Designing a nanobody against a Sphingopyxis carrier domain

The target is a carrier domain-containing protein from Sphingopyxis sp., possibly just one domain of it. The site is mostly helical, bordered by loops, and mixes hydrophobic and charged side chains. Every structure here is a computer model, and every binding outcome is a prediction drawn from such models, not a measurement.

The target sequence: MATLAPPAPIVKSFPMKKVLDALTHELLGVAQSEALVRGITLPTAPADAVKAAVPMDSLTVVDALCVLDAIVGFQLKESIVQMGGYNSVEAALQNMIPKIEKAWLRKQGAKK

The starting binder, a 112-residue nanobody: EVQLVESGGGLVQAGGSLRLSCVASGIKISESILAWYRQPPGNERDWVATILGREPLTADSVKGRFTVSRDNAKNTLYLQMNSLEPEDTATYYCWDTDEDIWGQGTLVTVSS

Folding the sequences together gives this model.
Amino acid sequence: MATLAPPAPIVKSFPMKKVLDALTHELLGVAQSEALVRGITLPTAPADAVKAAVPMDSLTVVDALCVLDAIVGFQLKESIVQMGGYNSVEAALQNMIPKIEKAWLRKQGAKK
Amino acid sequence: EVQLVESGGGLVQAGGSLRLSCVASGIKISESILAWYRQPPGNERDWVATILGREPLTADSVKGRFTVSRDNAKNTLYLQMNSLEPEDTATYYCWDTDEDIWGQGTLVTVSS
Repeated sequence: MATLAPPAPIVKSFPMKKVLDALTHELLGVAQSEALVRGITLPTAPADAVKAAVPMDSLTVVDALCVLDAIVGFQLKESIVQMGGYNSVEAALQNMIPKIEKAWLRKQGAKK
Repeated sequence: EVQLVESGGGLVQAGGSLRLSCVASGIKISESILAWYRQPPGNERDWVATILGREPLTADSVKGRFTVSRDNAKNTLYLQMNSLEPEDTATYYCWDTDEDIWGQGTLVTVSS
């Protein structure tokens, strides 16, 4: 039986928990405000709230990106947000999260 | 009281498959945003997948190999892991974003 190897250096990984938590929180806040203006009742259960059909324009969603800058360690580009915005928080998360992760990975690779 | 209990971990050969379960109590998983994370030995917890409203969001490193699903009747979240590799060796945790609650974890060991 092999003995335990010395611990490898901890490899930095994309801070998905913090990014997903912060972006979901901000986008649900946007959706709540938009729902109020439009007379839509946003469900309280998180899985239902993210599915709710609540339009969010791209400028409003771009503002939500700002909370992520401190988490990812650089300013995220507005191009992460889809032109025309999104029709639900879930659609926004599905579209934006992979782009944010790729941007972070590019930043890590640029340090080579 | 909200509890998440993972199970299904074990020793499996590379190329094999394993299905993890996360049984929830005190919440309805149909209404919750849940995630799978893993912590390789000596490393940070790493995101695996999140089940939002309708569709999961899955890490690129496991995409096509791991599938997340719910069974609402059993209040259980699943992680189906196929084509396992030694680098998939980790303690796997399920997590509820709203309650910020972690399970105790289940160990998966993939031998070469």

Numbering runs sequentially along each chain, not by an antibody scheme. Of the binder's three variable loops, CDR1 starts out near target Ala45 to Ala47, CDR2 along the helix carrying target Glu90 and Gln94, and CDR3 near target Lys17, Asp21 and Pro46. Each round makes replacements in the incumbent, the best binder so far.

In CDR2, binder Arg54 rests against target Lys51 and forms a salt bridge and a backbone hydrogen bond with Glu90. Binder Glu55 hydrogen-bonds through its backbone to target Glu90 and Gln94. How would R54A+E55K change the modelled interaction?

Result: It is predicted to strengthen it, and this variant becomes the incumbent. The salt bridge goes, but both positions keep backbone bonds to target Glu90, and Lys55 also lies against it. Removing like charges near target Lys51 and Glu90 may help, though neither replacement can be credited alone.

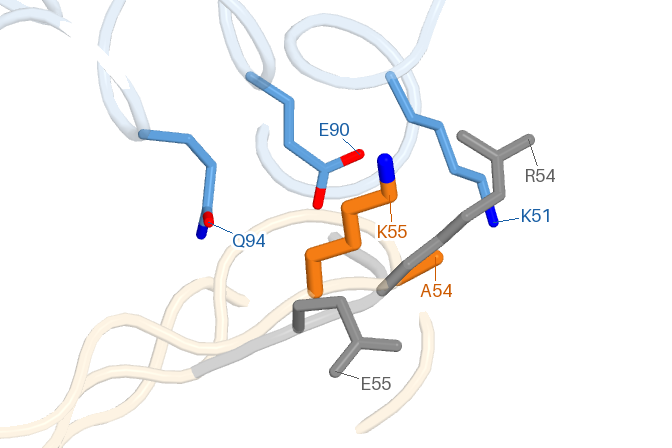
R54A+E55K with target Lys51, Glu90 and Gln94; old side chains are gray, new ones orange and target residues blue. In every panel, a dashed line is a polar contact in that particular model; the text counts only contacts that most of the models share.

Binder Leu57, also in CDR2, contacts target Gln94 and Ile97. Would the L57I variant be expected to bind less well than the incumbent?

Result: No, it is predicted to bind better, and L57I is carried forward alongside R54A+E55K. Ile57 keeps both contacts and adds target Leu93 and Pro98, so branching nearer the backbone probably suits this largely hydrophobic helix face. The binder's framework also gains hydrogen bonds to target Ser13 and contact with Phe14, while binder Thr50 eases off target Leu20.

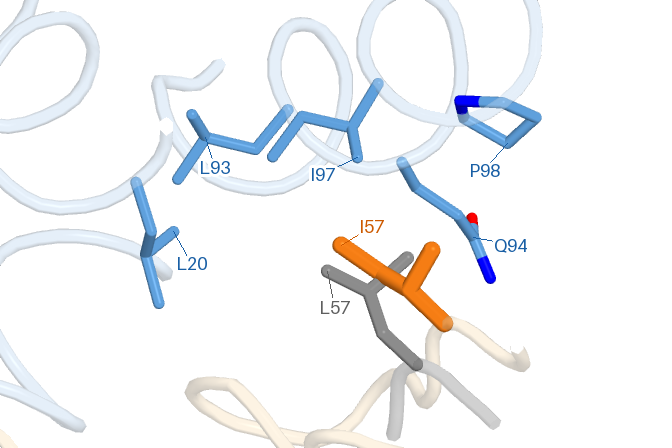
L57I with target Leu20, Leu93, Gln94, Ile97 and Pro98.

Binder Gly53 makes a backbone hydrogen bond to target Glu90, and binder Asp98, in CDR3, sits against target Pro46. Does G53S+D98L improve predicted binding?

Result: No, it is predicted to bind worse. Ser53 bonds to target Gln94 instead, and Leu98 meets Ala47. The binder shifts, and CDR1 loses its contacts with target Ala45 and Pro46 and its backbone bond to Ala47. Either replacement could be responsible.

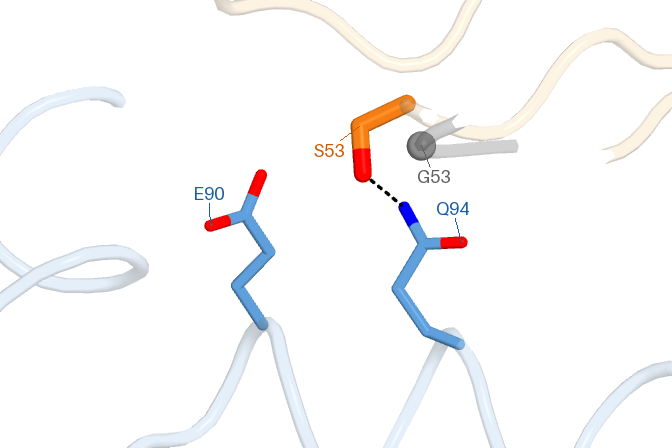
G53S with target Glu90 and Gln94, the old binder laid onto the new pose.

Take binder Asp98 alone, with its contact to target Pro46. Will D98W let the modelled binder engage more strongly?

Result: No, less strongly, by prediction. Trp98 reaches target Thr24, Pro46, Ala47 and Val50, but the pose moves and binder Ile33 loses target Pro46 and Val50. The large ring seems to win its contacts at CDR1's expense.

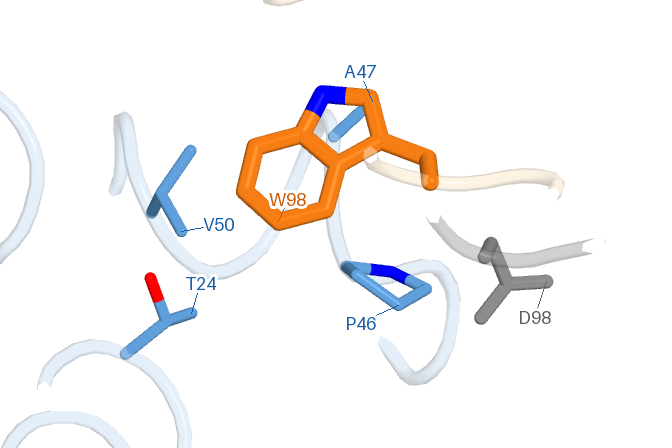
D98W with target Thr24, Pro46, Ala47 and Val50.

Phenylalanine offers a smaller ring in place of binder Asp98, beside target Pro46. Is the D98F variant predicted to be worse at binding than the incumbent?

Result: Yes, worse in the model. Phe98 covers target Pro46, Ala47 and Val50, yet again the binder shifts and CDR1 slips off target Ala45 and Pro46. Hydrophobic bulk here apparently competes with CDR1 for the same surface.

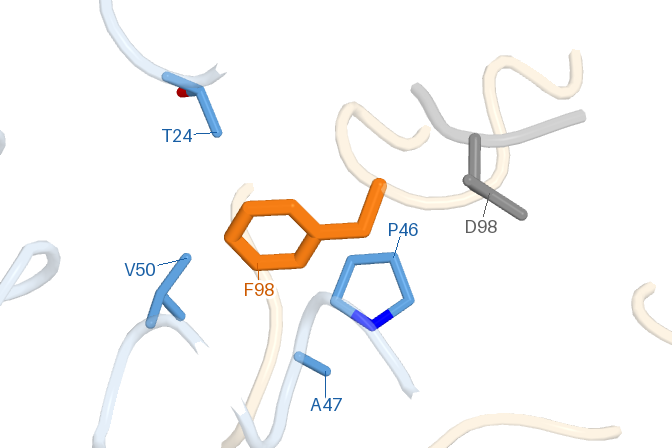
D98F with target Thr24, Pro46, Ala47 and Val50.

Binder Ser30, in CDR1, only grazes target Ala47 and Asp48, and binder Thr50, in CDR2, just brushes target Met16 and Leu20. Does the S30D+T50R variant retain less predicted affinity than the incumbent?

Result: Yes, it is predicted to retain far less, and no reliable arrangement of the complex emerges. Arginine may force a long, charged chain into hydrophobic surroundings, and aspartate may repel target Asp48. The pair leaves these explanations unseparated.

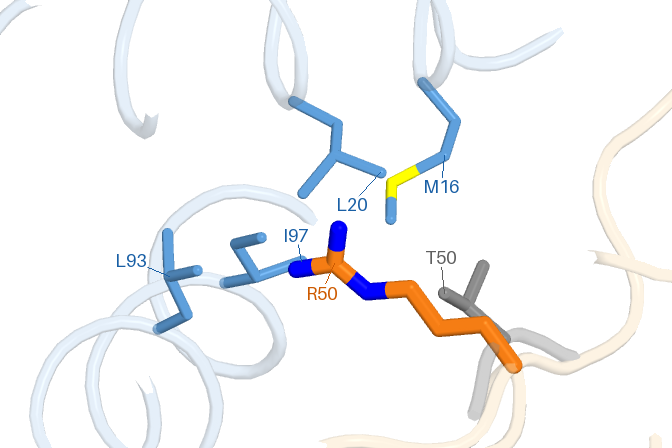
T50R laid onto the incumbent's pose, with target Met16, Leu20, Leu93 and Ile97.

Binder Asp100, in CDR3, forms a salt bridge with target Lys17. How would D100S change the modelled interaction?

Result: It is predicted to weaken it greatly. Ser100 finds no lasting partner, and framework contacts with target Phe14 and Glu101 also disappear. The salt bridge probably anchors the binder, a job that neutral serine cannot do.

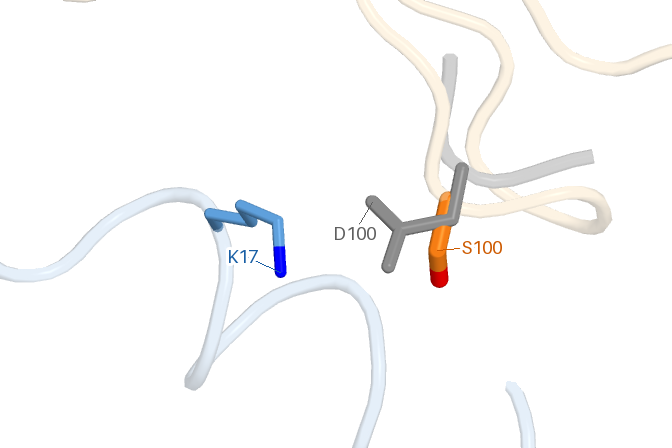
D100S with target Lys17.

Binder Leu52, in CDR2, nestles against target Glu90 and Leu93. Would the L52E variant be expected to bind less well than the incumbent?

Result: Yes, much less well in the prediction, which cannot place the binder with confidence. The likely trouble is a carboxylate pressed against a leucine and next to another negative charge.

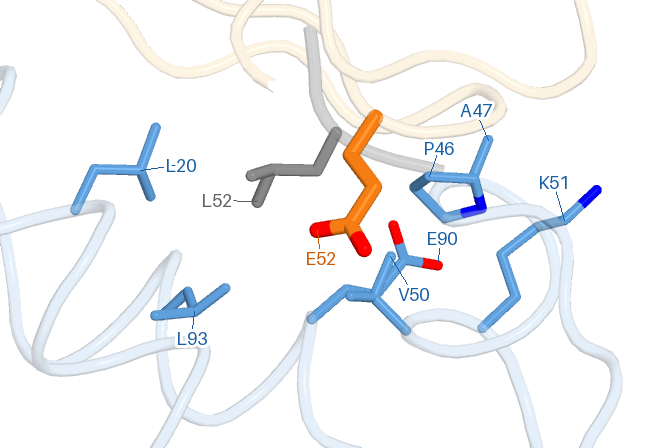
L52E laid onto the incumbent's pose, with target Leu20, Pro46, Ala47, Val50, Lys51, Glu90 and Leu93.

In CDR1, binder Ser32 lightly touches target Ala47, while binder Ile33 rests on target Pro46 and Val50. Does S32I+I33Y improve predicted binding?

Result: No, predicted binding falls sharply, and the pose is uncertain. Both side chains grow, so crowding is plausible, but we cannot say which matters more.

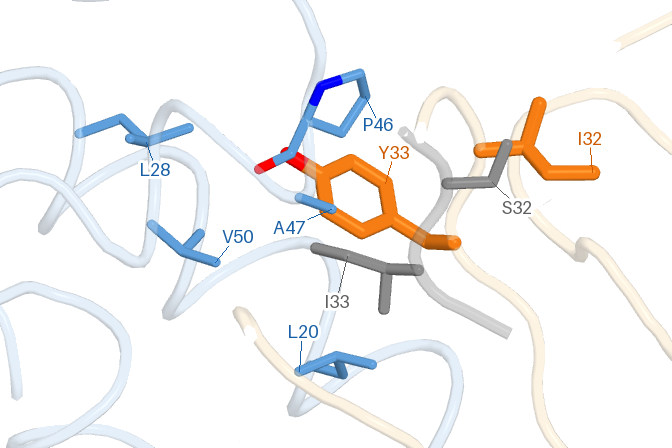
S32I+I33Y laid onto the incumbent's pose, with target Leu20, Leu28, Pro46, Ala47 and Val50.

Binder Glu31 lies against target Ala45, shares a backbone-to-backbone hydrogen bond with Ala47, and sits near the like charge of Asp48. Will E31D let the modelled binder engage more strongly?

Result: No, it is predicted to engage far less strongly, with no trustworthy pose. The charge is unchanged, so length may matter: aspartate has one less methylene to lay against target Ala45.

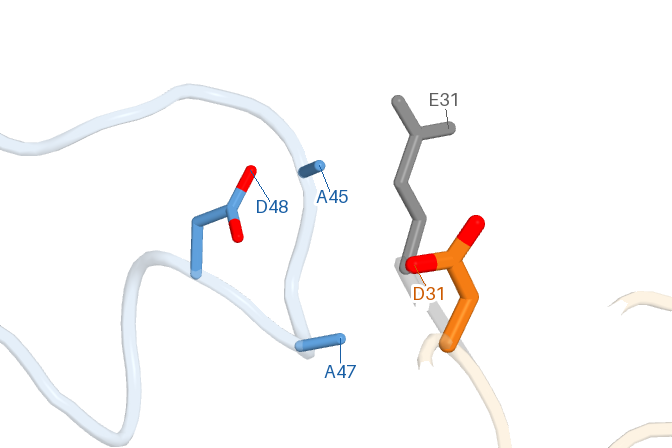
E31D with target Ala45, Ala47 and Asp48.

Now take binder Glu31, on target Ala45 and Ala47, together with binder Ser30, at the edge of target Ala47 and Asp48. Is the S30K+E31D variant predicted to be worse at binding than the incumbent?

Result: Yes, far worse in the model. Lys30 merely skims target Ala47 and Lys51, while Asp31 stays near Asp48 without glutamate's useful contacts. Binder Ile33 also loses target Pro46 and Val50. The added positive charge does not appear to make up for the shorter acid.

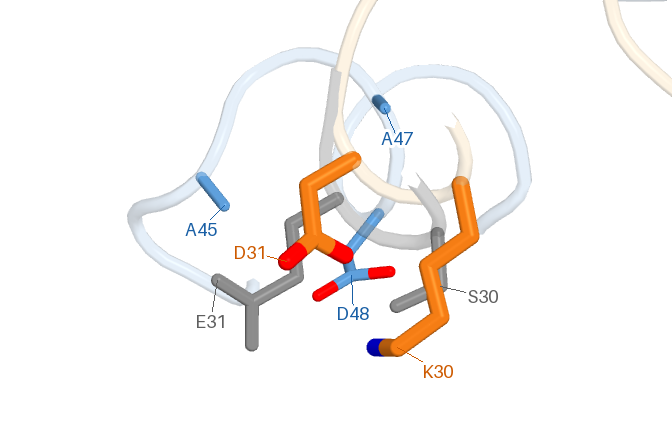
S30K+E31D with target Ala45, Ala47 and Asp48.

Binder Thr50 has only slight contact with target Met16 and Leu20, whereas binder Ile57 fits against target Leu93, Gln94, Ile97 and Pro98. Does the T50W+I57F variant retain less predicted affinity than the incumbent?

Result: Yes, far less is predicted, and the model settles on no convincing complex. Two aromatic rings may exceed the space available, though either alone might be the cause.

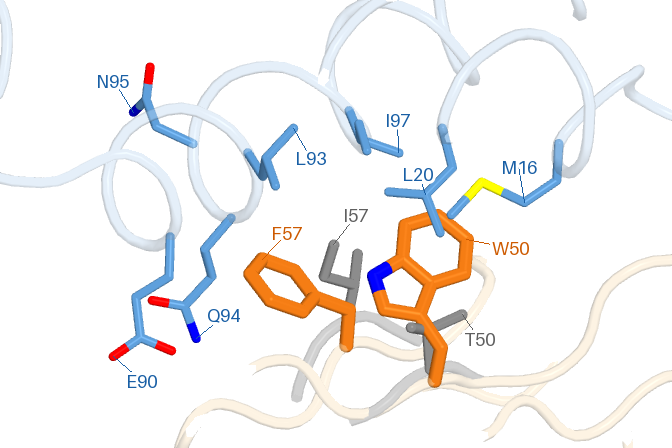
T50W+I57F laid onto the incumbent's pose, with target Met16, Leu20, Glu90, Leu93, Gln94, Asn95 and Ile97.

Recall that binder Ser30 grazes target Ala47 and Asp48, and binder Asp100 pairs with target Lys17. How would S30K+D100E change the modelled interaction?

Result: It is predicted to weaken it substantially. Lys30 hardly meets target Ala47, and Glu100, despite its charge, holds no stable contact. Binder Tyr37 also loses its bond to the backbone of target Lys17. The salt bridge seems to need aspartate's particular reach, although S30K may share the blame.

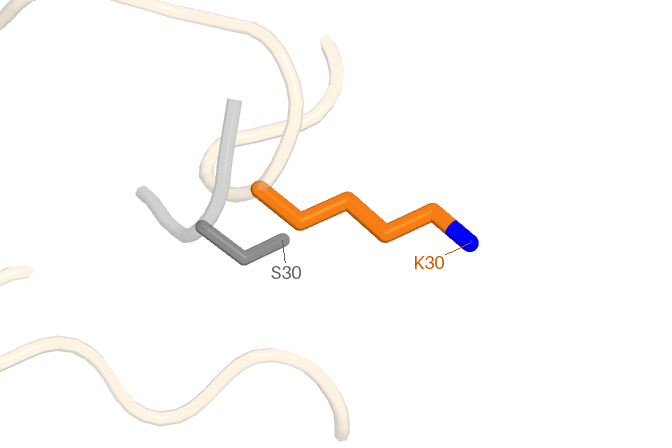
S30K, with no target residue close enough to be drawn.

Binder Glu31 holds target Ala45 and Ala47 close to Asp48, and binder Leu52 contacts target Glu90 and Leu93. Would the E31R+L52V variant be expected to bind less well than the incumbent?

Result: Yes, it is predicted to bind far less well. Arg31 gains a salt bridge with target Asp48 but gives up Ala45 and Ala47. Val52 trades its predecessor's partners for target Gln94, and binder Ile33 leaves target Pro46 and Val50. One new ion pair apparently cannot repay the lost fit.

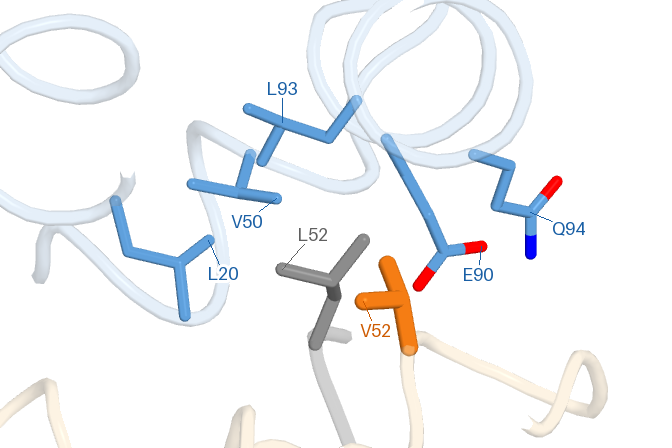
L52V with target Leu20, Val50, Glu90, Leu93 and Gln94.

Return to binder Gly53, backbone-bonded to target Glu90, and binder Asp98, against target Pro46. Does G53P+D98L improve predicted binding?

Result: No, it is predicted to bind much worse. Pro53 touches target Glu90 but has no backbone NH to donate. Leu98 meets target Ala47 and Val50, and the shifted binder loses CDR1 contacts again. The drop exceeds that of G53S+D98L, suggesting that proline fits here more poorly than serine.

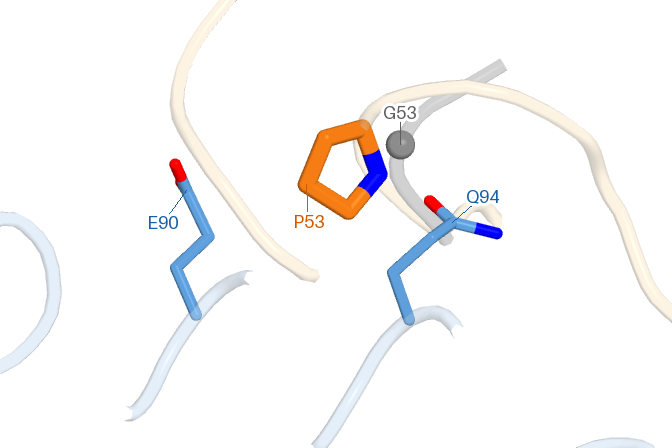
G53P with target Glu90 and Gln94, the old binder laid onto the new pose.

Consider binder Gly53 by itself, with its backbone bond to target Glu90. Will G53L let the modelled binder engage more strongly?

Result: No, far less strongly, by prediction, and no dependable pose is found. Glycine has no side chain and bends freely, which probably lets this loop approach the helix closely.

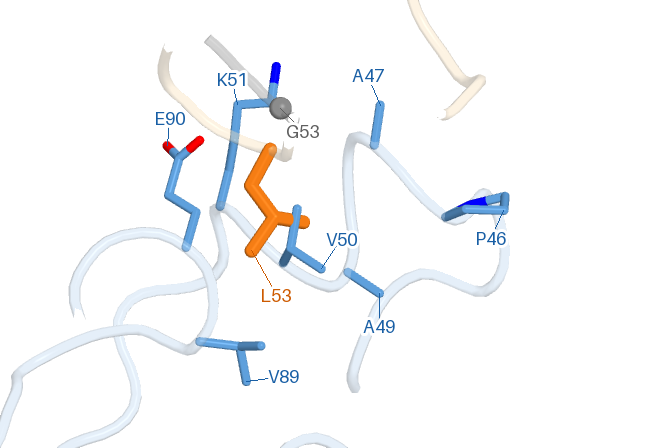
G53L laid onto the incumbent's pose, with target Pro46, Ala47, Ala49, Val50, Lys51, Val89 and Glu90.

Binder Ser32 just reaches target Ala47, and binder Asp100 bridges to target Lys17. Is the S32G+D100H variant predicted to be worse at binding than the incumbent?

Result: Yes, far worse in the model, with the binder's position unresolved. Histidine lacks the negative charge to pair with lysine, which may be explanation enough, but glycine could also loosen CDR1.

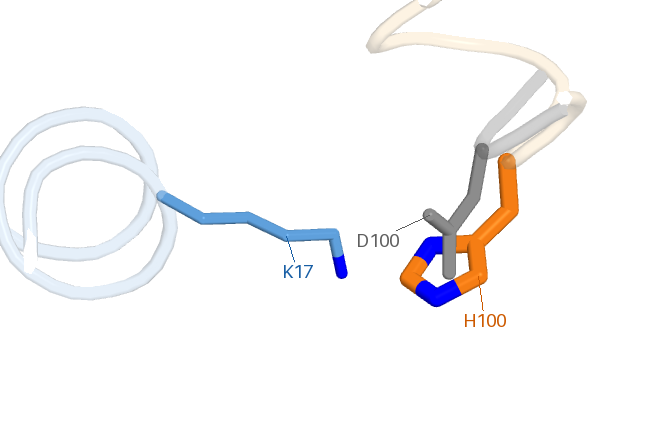
D100H laid onto the incumbent's pose, with target Lys17.

Binder Gly53 and Ala54 both make backbone hydrogen bonds to target Glu90. Does the G53L+A54L variant retain less predicted affinity than the incumbent?

Result: Yes, it is predicted to retain far less, without a credible pose. G53L alone does much the same, so we learn little about leucine at 54.

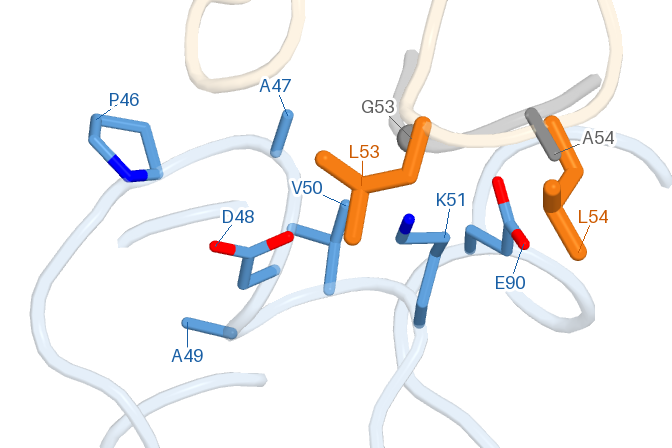
G53L+A54L laid onto the incumbent's pose, with target Pro46, Ala47, Asp48, Ala49, Val50, Lys51 and Glu90.

The best design overall is R54A+E55K+L57I. It is predicted to bind far better than the starting nanobody, and its interface is modelled with confidence.

Its sequence: EVQLVESGGGLVQAGGSLRLSCVASGIKISESILAWYRQPPGNERDWVATILGAKPITADSVKGRFTVSRDNAKNTLYLQMNSLEPEDTATYYCWDTDEDIWGQGTLVTVSS

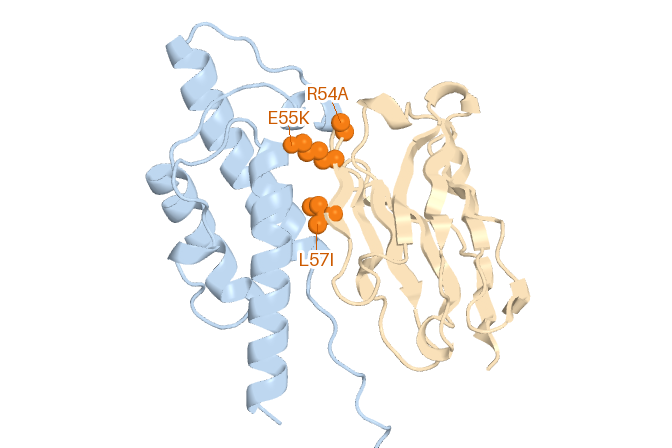
The whole final complex, with the target pale blue, the binder pale orange and side chains that differ from the start as orange spheres.

What, then, does this target want? Along its Glu90 helix, the predictions favor a CDR2 that offers backbone hydrogen bonds, with glycine at 53 and the Ala54 and Lys55 pair, flanked by aliphatic side chains: leucine at 52 and isoleucine at 57. Against target Ala45 to Val50, they favor binder Glu31 and Ile33, with a small Asp98 that leaves them room. Opposite target Lys17, they favor aspartate at 100. The binder's framework adds contacts with target Ser13 to Lys17, Glu101 and Lys102, though no round replaces those framework residues.

The predictions argue against bulky hydrophobic residues at binder position 98, a side chain at 53, a negative charge at 52, a shorter acid at 31 and losing the aspartate at 100. Large residues at 33 and 50 also look risky, though they appear only in paired replacements. Here, extra contacts at one position tend not to pay when they dislodge the others.